# Designing a minibinder for a STAS/SEC14 domain-containing protein

The target is a STAS/SEC14 domain-containing protein from Aliikangiella coralliicola.

Target sequence: MFMEMNYDIEIKKECEIMIVRISGCLNNTTVVELIDAIQKTQDRKKNYHRLYDLTQVELEITIKDFDFVLSHAWEKFNVAGVEHRVAFVAQDEFTLMLLDLYKTQSRKYAFHYVEYFENESDAIQWLQETD

Starting binder sequence: QPTEETQRRRFKKVLRELAENNPQLYSMALYFYFRYLARRNGGGVDPSDVDPDDFNPKDVDLGFLAFALSTDDEDDEEFLRFLRRRQ

Here is the predicted structure of the unmutated complex.
């Protein structure tokens, strides 16, 4: 069965947010492709907070995959002492469950803050909060 | 959008796997399953006022679950027995 992942990357420079809208199949292989694509667009001196829109995605990532996904993302985006906020947007209850479990497991990574939301405006508001 | 049958099947699979492999996360996953059922059936205990981290599976109304899952599906009956064993 052929499954294709598609994404669109929008950078809102004024608020230093990168919005990634994803559709199709998201699994361990396509997550790596996505992270690589984000790395090519990101200014290394400007570490934007990220919003992932998962409202159109078919998740094939399971709980067993979370350590792989978290460690890979952390290795690619971690900058020592720089806080990174990652917001996910989803409306499907099963996806929200997976995101909550992912958030819970993310707590072992320093300076990496994960949150999930049911709408984009709440996610953007949270990403703009400075602590 | 996945059908309701597909969604229930996905939840049950994850809950069974977590019960065996990660009981700590089982309670958090069960929270979302009950919230899903409550929102679909319009009744029973809706855990929306409780954070997933604070959810206690002991507080689950198994009568509501039996009603919410009342179908001719033998998998639902087996799943209710699975949930009762863990409470």
């Amino acid at each position: 069965m052929f499954m294709e992942m598609n994404y669109d990357i929008e950078i809102k420079k004024e608020c230093e947010i990168m919005i990634v809208r994803i559709s199709g199949c998201l699994n361990n292989t396509t997550v790596v492709e996505l992270i690589d694509a984000i790395q090519k667009t990101q200014d290394r001196k400007k570490n934007y907070h990220r919003l992932y829109d998962l409202t159109q995605v078919e998740l094939e990532i399971t709980i067993k995959d979370f350590d792989f996904v978290l460690s890979h993302a952390w290795e690619k985006f971690n900058v020592a002492g720089v806080e990174h906020r990652v917001a996910f947007v989803a409306q499907d209850e099963f996806t929200l469950m997976l995101l909550d479990l992912y958030k819970t497991q993310s707590r072992k990574y320093a300076f990496h803050y994960v949150e999930y939301f049911e709408n984009e405006s709440d996610a953007i508001q949270w990403l703009q909060e400075t602590d | 959008q996945p059908t309701e049958e597909t969604q229930r099947r996905r939840f049950k699979k994850v809950l069974r796997e977590l019960a065996e492999n990660n009981p700590q996360l089982y309670s958090m996953a069960l929270y979302f399953y009950f919230r899903y059922l409550a929102r679909r059936n319009g009744g029973g205990v809706d855990p929306s006022d409780v954070d997933p981290d604070d959810f206690n599976p002991k507080d689950v109304d198994l009568g509501f679950l039996a009603f919410a899952l009342s179908t001719d599906d033998e998998d639902d009956e087996e799943f209710l027995r699975f949930l009762r064993r863990r409470q």

All structures and binding outcomes here were computed, not measured.

## Helix 1 at the target's F94 and M97

Adding F11Y to the starting binder was predicted to weaken binding. In helix 1, F11 had packed against the target's E93, F94 and M97. Tyrosine hydrogen-bonded to the F94 backbone but lost E93, and the binder's R35 lost its salt bridge to the target's E118. The hydroxyl may have nudged the ring out of a better fit, so the starting design remained the reference.

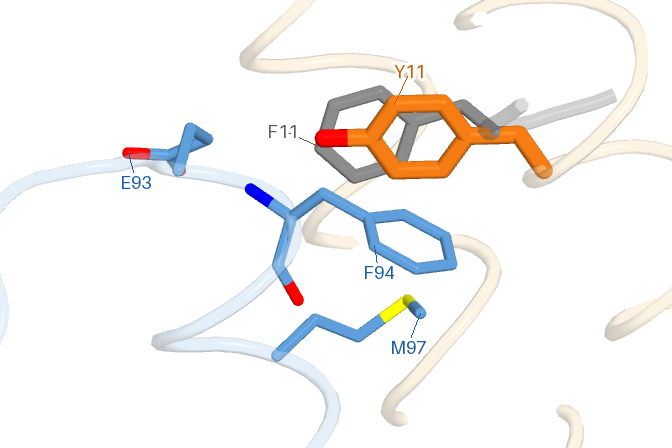
F11Y beside the target's E93, F94 and M97, with the old side chain gray, the new one orange and target residues blue. Only one of the repeated predictions is pictured each time, with dashes for its possible hydrogen bonds; only those that persist from model to model count as bonds in the text.

F11M was a large predicted loss for binding. The variant had no reliable docked arrangement. Methionine is hydrophobic but flexible, and probably could not replace the flat surface that phenylalanine offered the target.

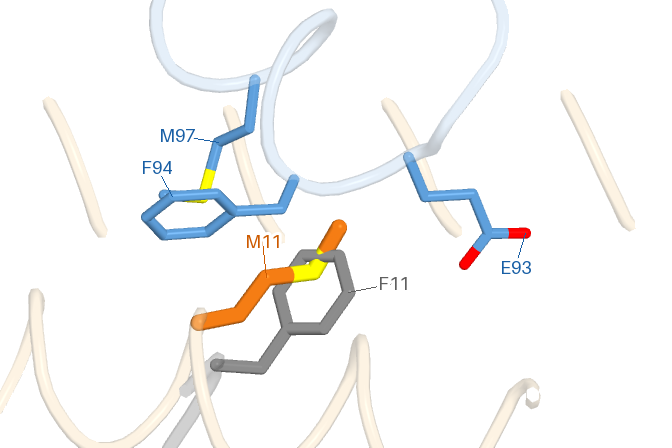
F11M beside the target's E93, F94 and M97.

## Helix 2 along the target's D100 and T104

When M28Q was introduced, predicted binding improved. In helix 2, M28 had simply rested against the target's T104. Glutamine hydrogen-bonded to both D100 and T104 while packing against L101, suggesting that an amide suited this partly polar patch. The binder's R39 also gained a salt bridge to the target's E118. This variant became the reference.

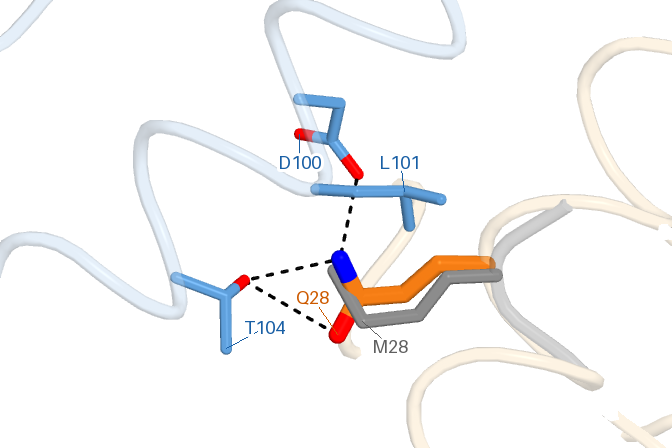
M28Q beside the target's D100, L101 and T104.

The modelled affinity of L18Y/L25M/F32I/R35Y fell far short of the reference's, and no convincing complex emerged. All the replaced residues had touched the target: L18 at I63, L25 at L101 and T104, F32 at L96, M97, D100 and Y116, and R35 through salt bridges to E93 and E118. Both packing and charge pairing were at stake, so the blame could not be assigned.

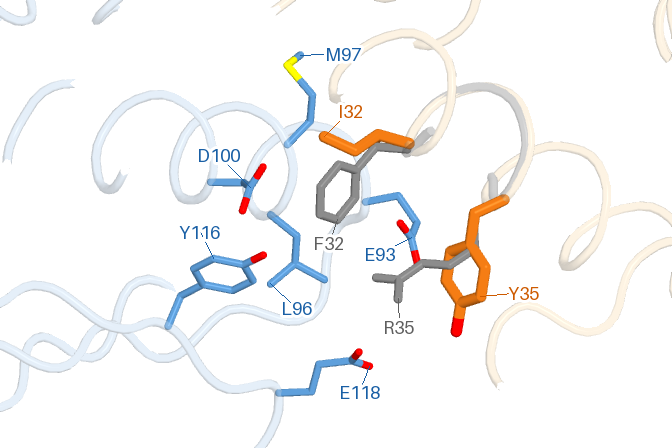
F32I and R35Y overlaid on the reference pose, near the target's E93, L96, M97, D100, Y116 and E118.

Adding F32G/P57L/E74V/L83Y was expected to make binding weaker. Glycine only grazed the target's M97, giving up the broad contact of the F32 ring. The other substitutions, in a loop and helix 4, made no lasting target contact before or after. The missing ring was the likeliest cause, though this variant did not isolate it.

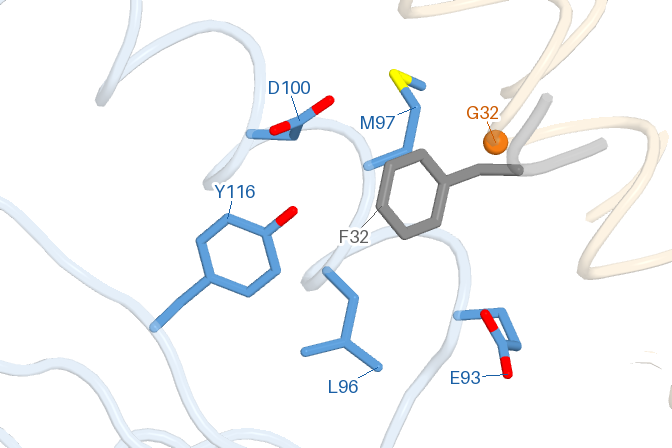
F32G near the target's E93, L96, M97, D100 and Y116.

## The binder's loop and the interface rim

D49A was predicted to be about binding-neutral. Neither aspartate nor alanine at this loop position engaged the target consistently, so the charge appeared dispensable. The reference kept D49.

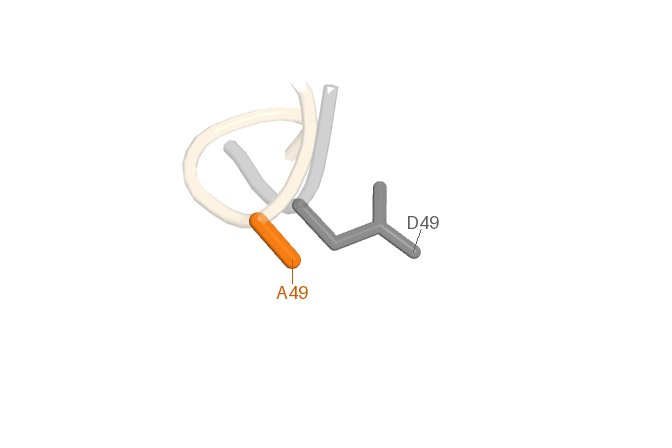
D49A, with no target residue close enough to draw.

With Q28D in the reference, predicted binding declined sharply. The complex became too uncertain to read contacts from. Aspartate is shorter than glutamine and cannot donate its side-chain hydrogen bonds to the target's D100 and T104. It would also put a negative charge near D100, a plausible source of repulsion.

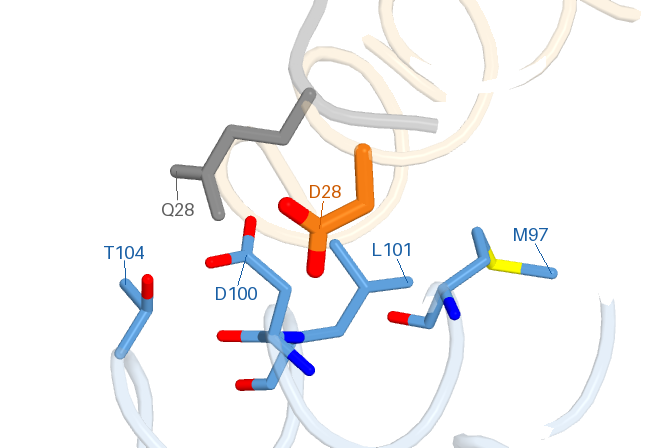
Q28D overlaid on the reference pose, near the target's M97, D100, L101 and T104.

The computed affinity of R10K roughly equalled that of the reference. From helix 1, lysine packed against the target's F94 just as arginine had, suggesting that either long, basic side chain could do the job. R10 stayed.

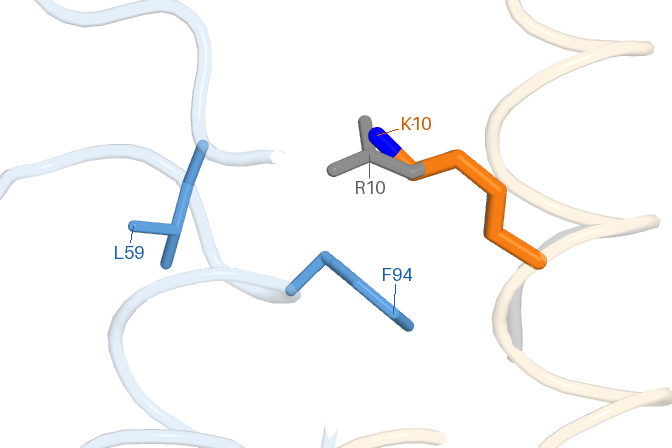
R10K beside the target's L59 and F94.

Adding D53Q was predicted to tighten binding. In the binder's loop, D53 had formed a salt bridge with the target's R107, but it also sat close to the like-charged D100. Glutamine removed that conflict and hydrogen-bonded to T104 and R107. Relief from repulsion apparently helped to outweigh the lost salt bridge, and the new reference carried both M28Q and D53Q.

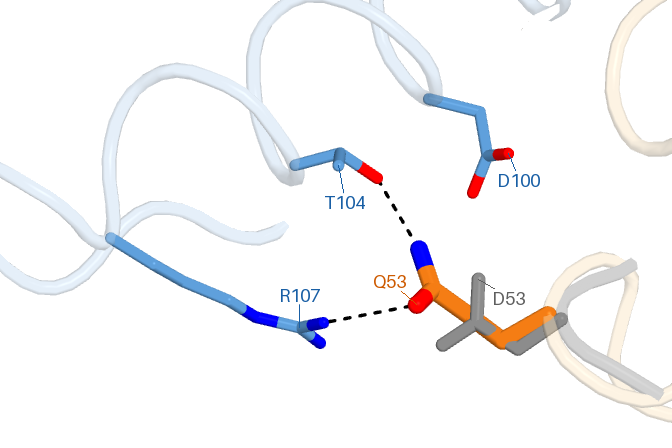
D53Q beside the target's D100, T104 and R107.

K13E was a predicted loss for binding. This helix 1 position had no persistent target contact with either charge. The binder's Q53 lost its hydrogen bonds to the target's T104 and R107, but the contacts did not explain how the reversal caused that.

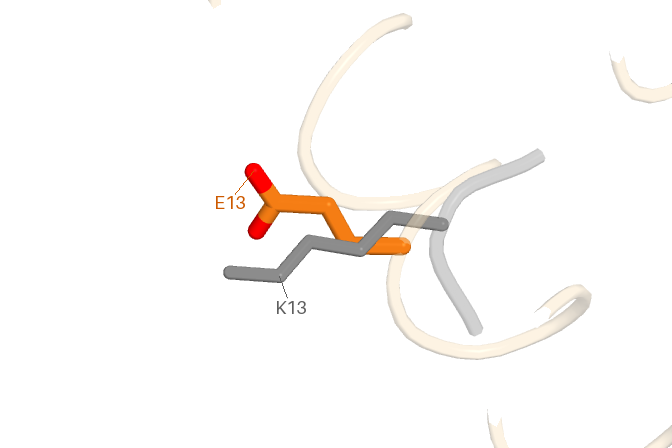
K13E, with no target residue close enough to draw.

## Both helices around the target's E93 and M97

When A29I/F32M/R39E/Q53N was introduced, modelled binding dropped steeply, leaving no trustworthy pose. Isoleucine added bulk where A29 met the target's M97, methionine replaced the F32 ring, and asparagine shortened the reach of Q53 toward the target's T104 and R107. R39E turned a salt-bridge partner of the target's E93 into a like charge. Any of these could have contributed.

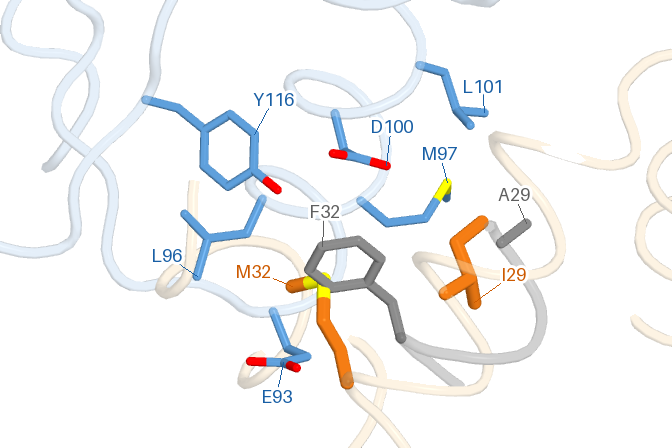
F32M and A29I overlaid on the reference pose, near the target's E93, L96, M97, D100, L101 and Y116.

The predicted affinity of R10I/Q28S/F32Q/Y36M trailed the reference's by a wide margin. The binder shifted, and I10 met the target's E60 instead of F94. S28 lost glutamine's hydrogen bonds, while Q32 kept only M97 among the ring's partners. M36 extended tyrosine's contact with the target's E93 to F94 and M97, which apparently could not make up for the losses.

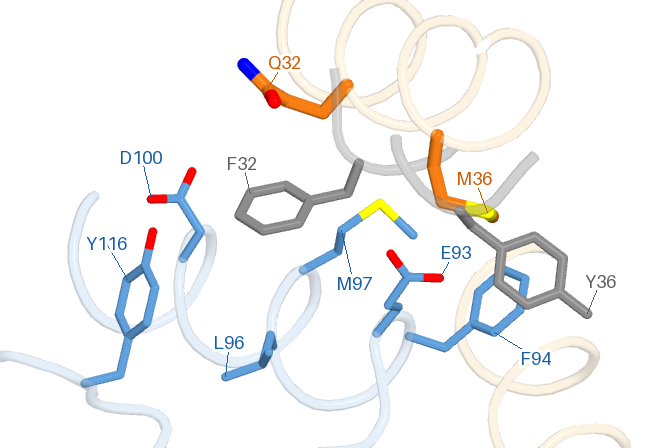
F32Q and Y36M near the target's E93, F94, L96, M97, D100 and Y116.

Adding R10I/F11I/L25V/P52K was expected to make binding much weaker. No dependable complex was obtained. R10 and F11 had both covered the target's F94, L25 had lain against L101 and T104, and P52 had touched D100. The shorter, beta-branched replacements in the helices may have fitted poorly, but their separate effects were unknown.

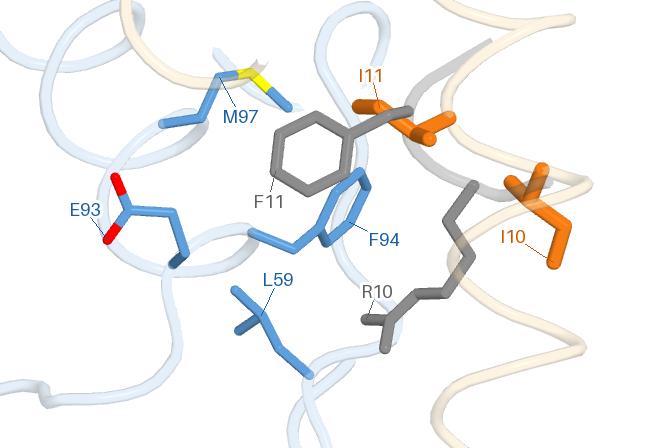
F11I and R10I overlaid on the reference pose, near the target's L59, E93, F94 and M97.

## The binder's N-terminus and the face of helix 2

P2L/R8S/N22D/Y36F was a predicted gain for binding. P2 had made no stable target contact, whereas leucine packed against the target's E58, D92 and F94, and neighbouring Q1 formed a backbone hydrogen bond with the target's V57. The binder's Q7 traded its hydrogen bond to the target's D92 for one to the E93 backbone.

F36 packed against the target's E93 as tyrosine had, and positions 8 and 22 stayed out of contact. An anchored N-terminus was a plausible explanation, although P2L was never tried alone. All four substitutions entered the reference.

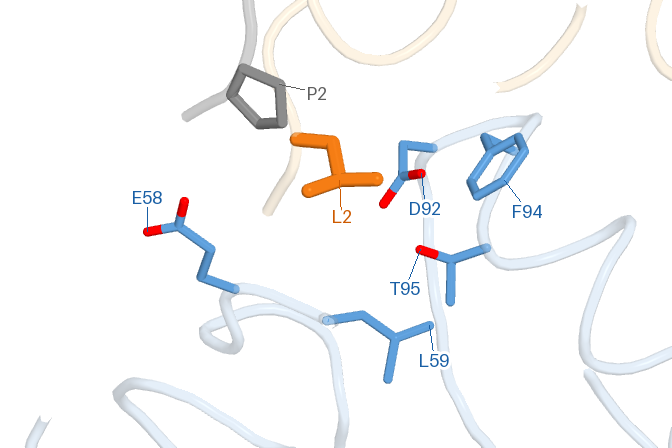
P2L near the target's E58, L59, D92, F94 and T95, with the earlier binder overlaid on the variant's pose.

With E17D/L25H/A29L/F36D introduced, predicted binding declined greatly, and the binder's placement became uncertain. E17 had only brushed the target's K64, so the other changes were stronger suspects. Histidine brought polarity toward the target's L101, leucine could have crowded M97, and aspartate put a negative charge where F36 had met E93.

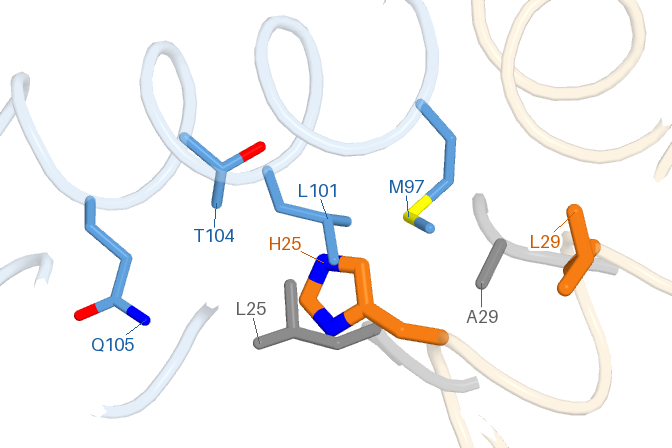
L25H and A29L overlaid on the reference pose, near the target's M97, L101, T104 and Q105.

The computed affinity of A29K/R39K/P52E/Q53M lay far below the reference's. K29 kept alanine's contact with the target's M97, reached L101 and gained a salt bridge to D100, but the binder's Q28 lost its hold on L101 and T104. K39 retained arginine's salt bridge to the target's E93 but not to E118. In the loop, E52 and M53 no longer engaged the target's D100 and R107. The new salt bridge seemingly could not offset these losses.

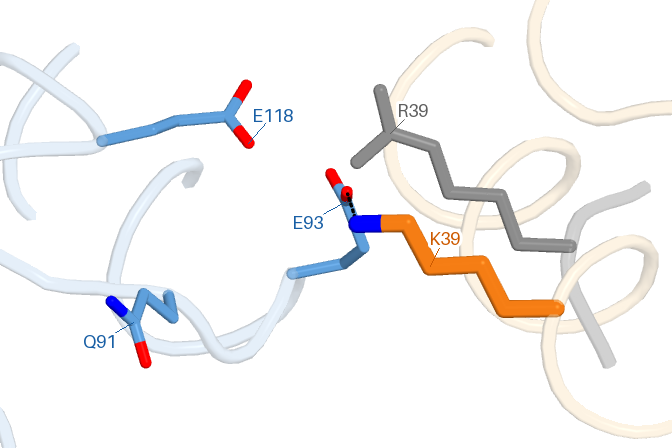
R39K near the target's Q91, E93 and E118.

Adding F32I alone was predicted to weaken binding greatly. Isoleucine kept the target's M97 and D100 and reached L101, but lost L96 and Y116. The binder shifted, and its N-terminus let go of the target's V57, E58 and D92. The ring therefore seemed to help position the whole binder. Size alone was not the explanation, since the glycine-containing variant had suffered less against its own reference.

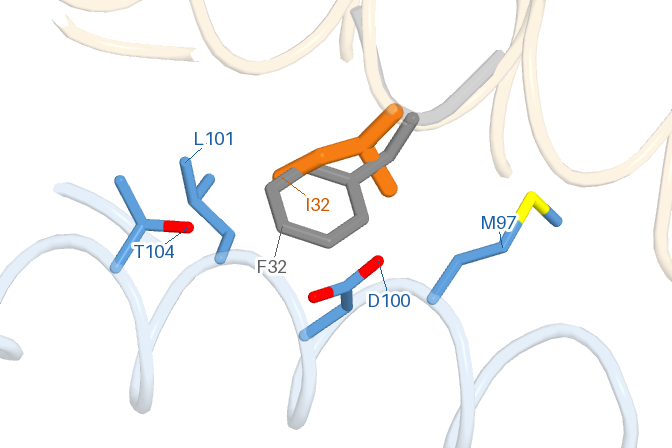
F32I near the target's M97, D100, L101 and T104, with the earlier binder overlaid on the variant's pose.

## The whole interface

The best design carried P2L/R8S/N22D/M28Q/Y36F/D53Q. It was predicted to bind far better than the start, with a confidently modelled interface.

Final binder sequence: QLTEETQSRRFKKVLRELAENDPQLYSQALYFYFRFLARRNGGGVDPSDVDPQDFNPKDVDLGFLAFALSTDDEDDEEFLRFLRRRQ

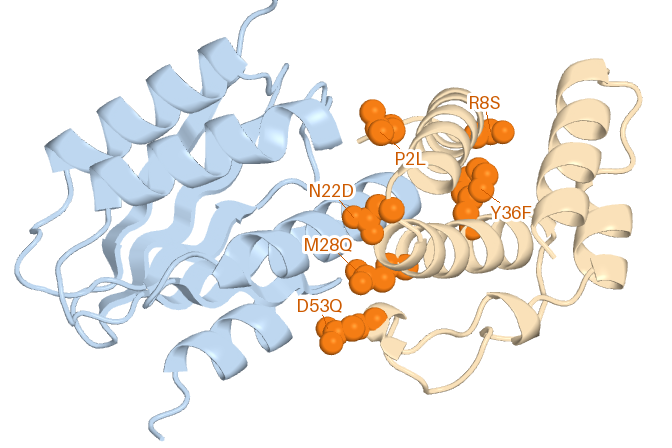
The final complex, with the target pale blue, the binder pale orange and side chains that differ from the start as orange spheres.

The predictions favored phenylalanine at binder positions 11 and 32, covering the target's F94, M97 and L96. Tyrosine or methionine at 11 and isoleucine at 32 each did worse. The binder's V14, L18, L25 and small A29 completed the packing, although none was tested alone.

Near the target's D100, T104 and R107, the predictions favored neutral glutamines at binder positions 28 and 53 over aspartates. Near the target's E93 and E118, the best design kept the positive charges of R35 and R39. Position 10 accepted arginine or lysine, and leucine at position 2 probably added a useful anchor beside the target's F94.

Overall, the predictions favored keeping the aromatic core, using amides along the polar rim, and avoiding acidic side chains near the target's D100 and probably E93.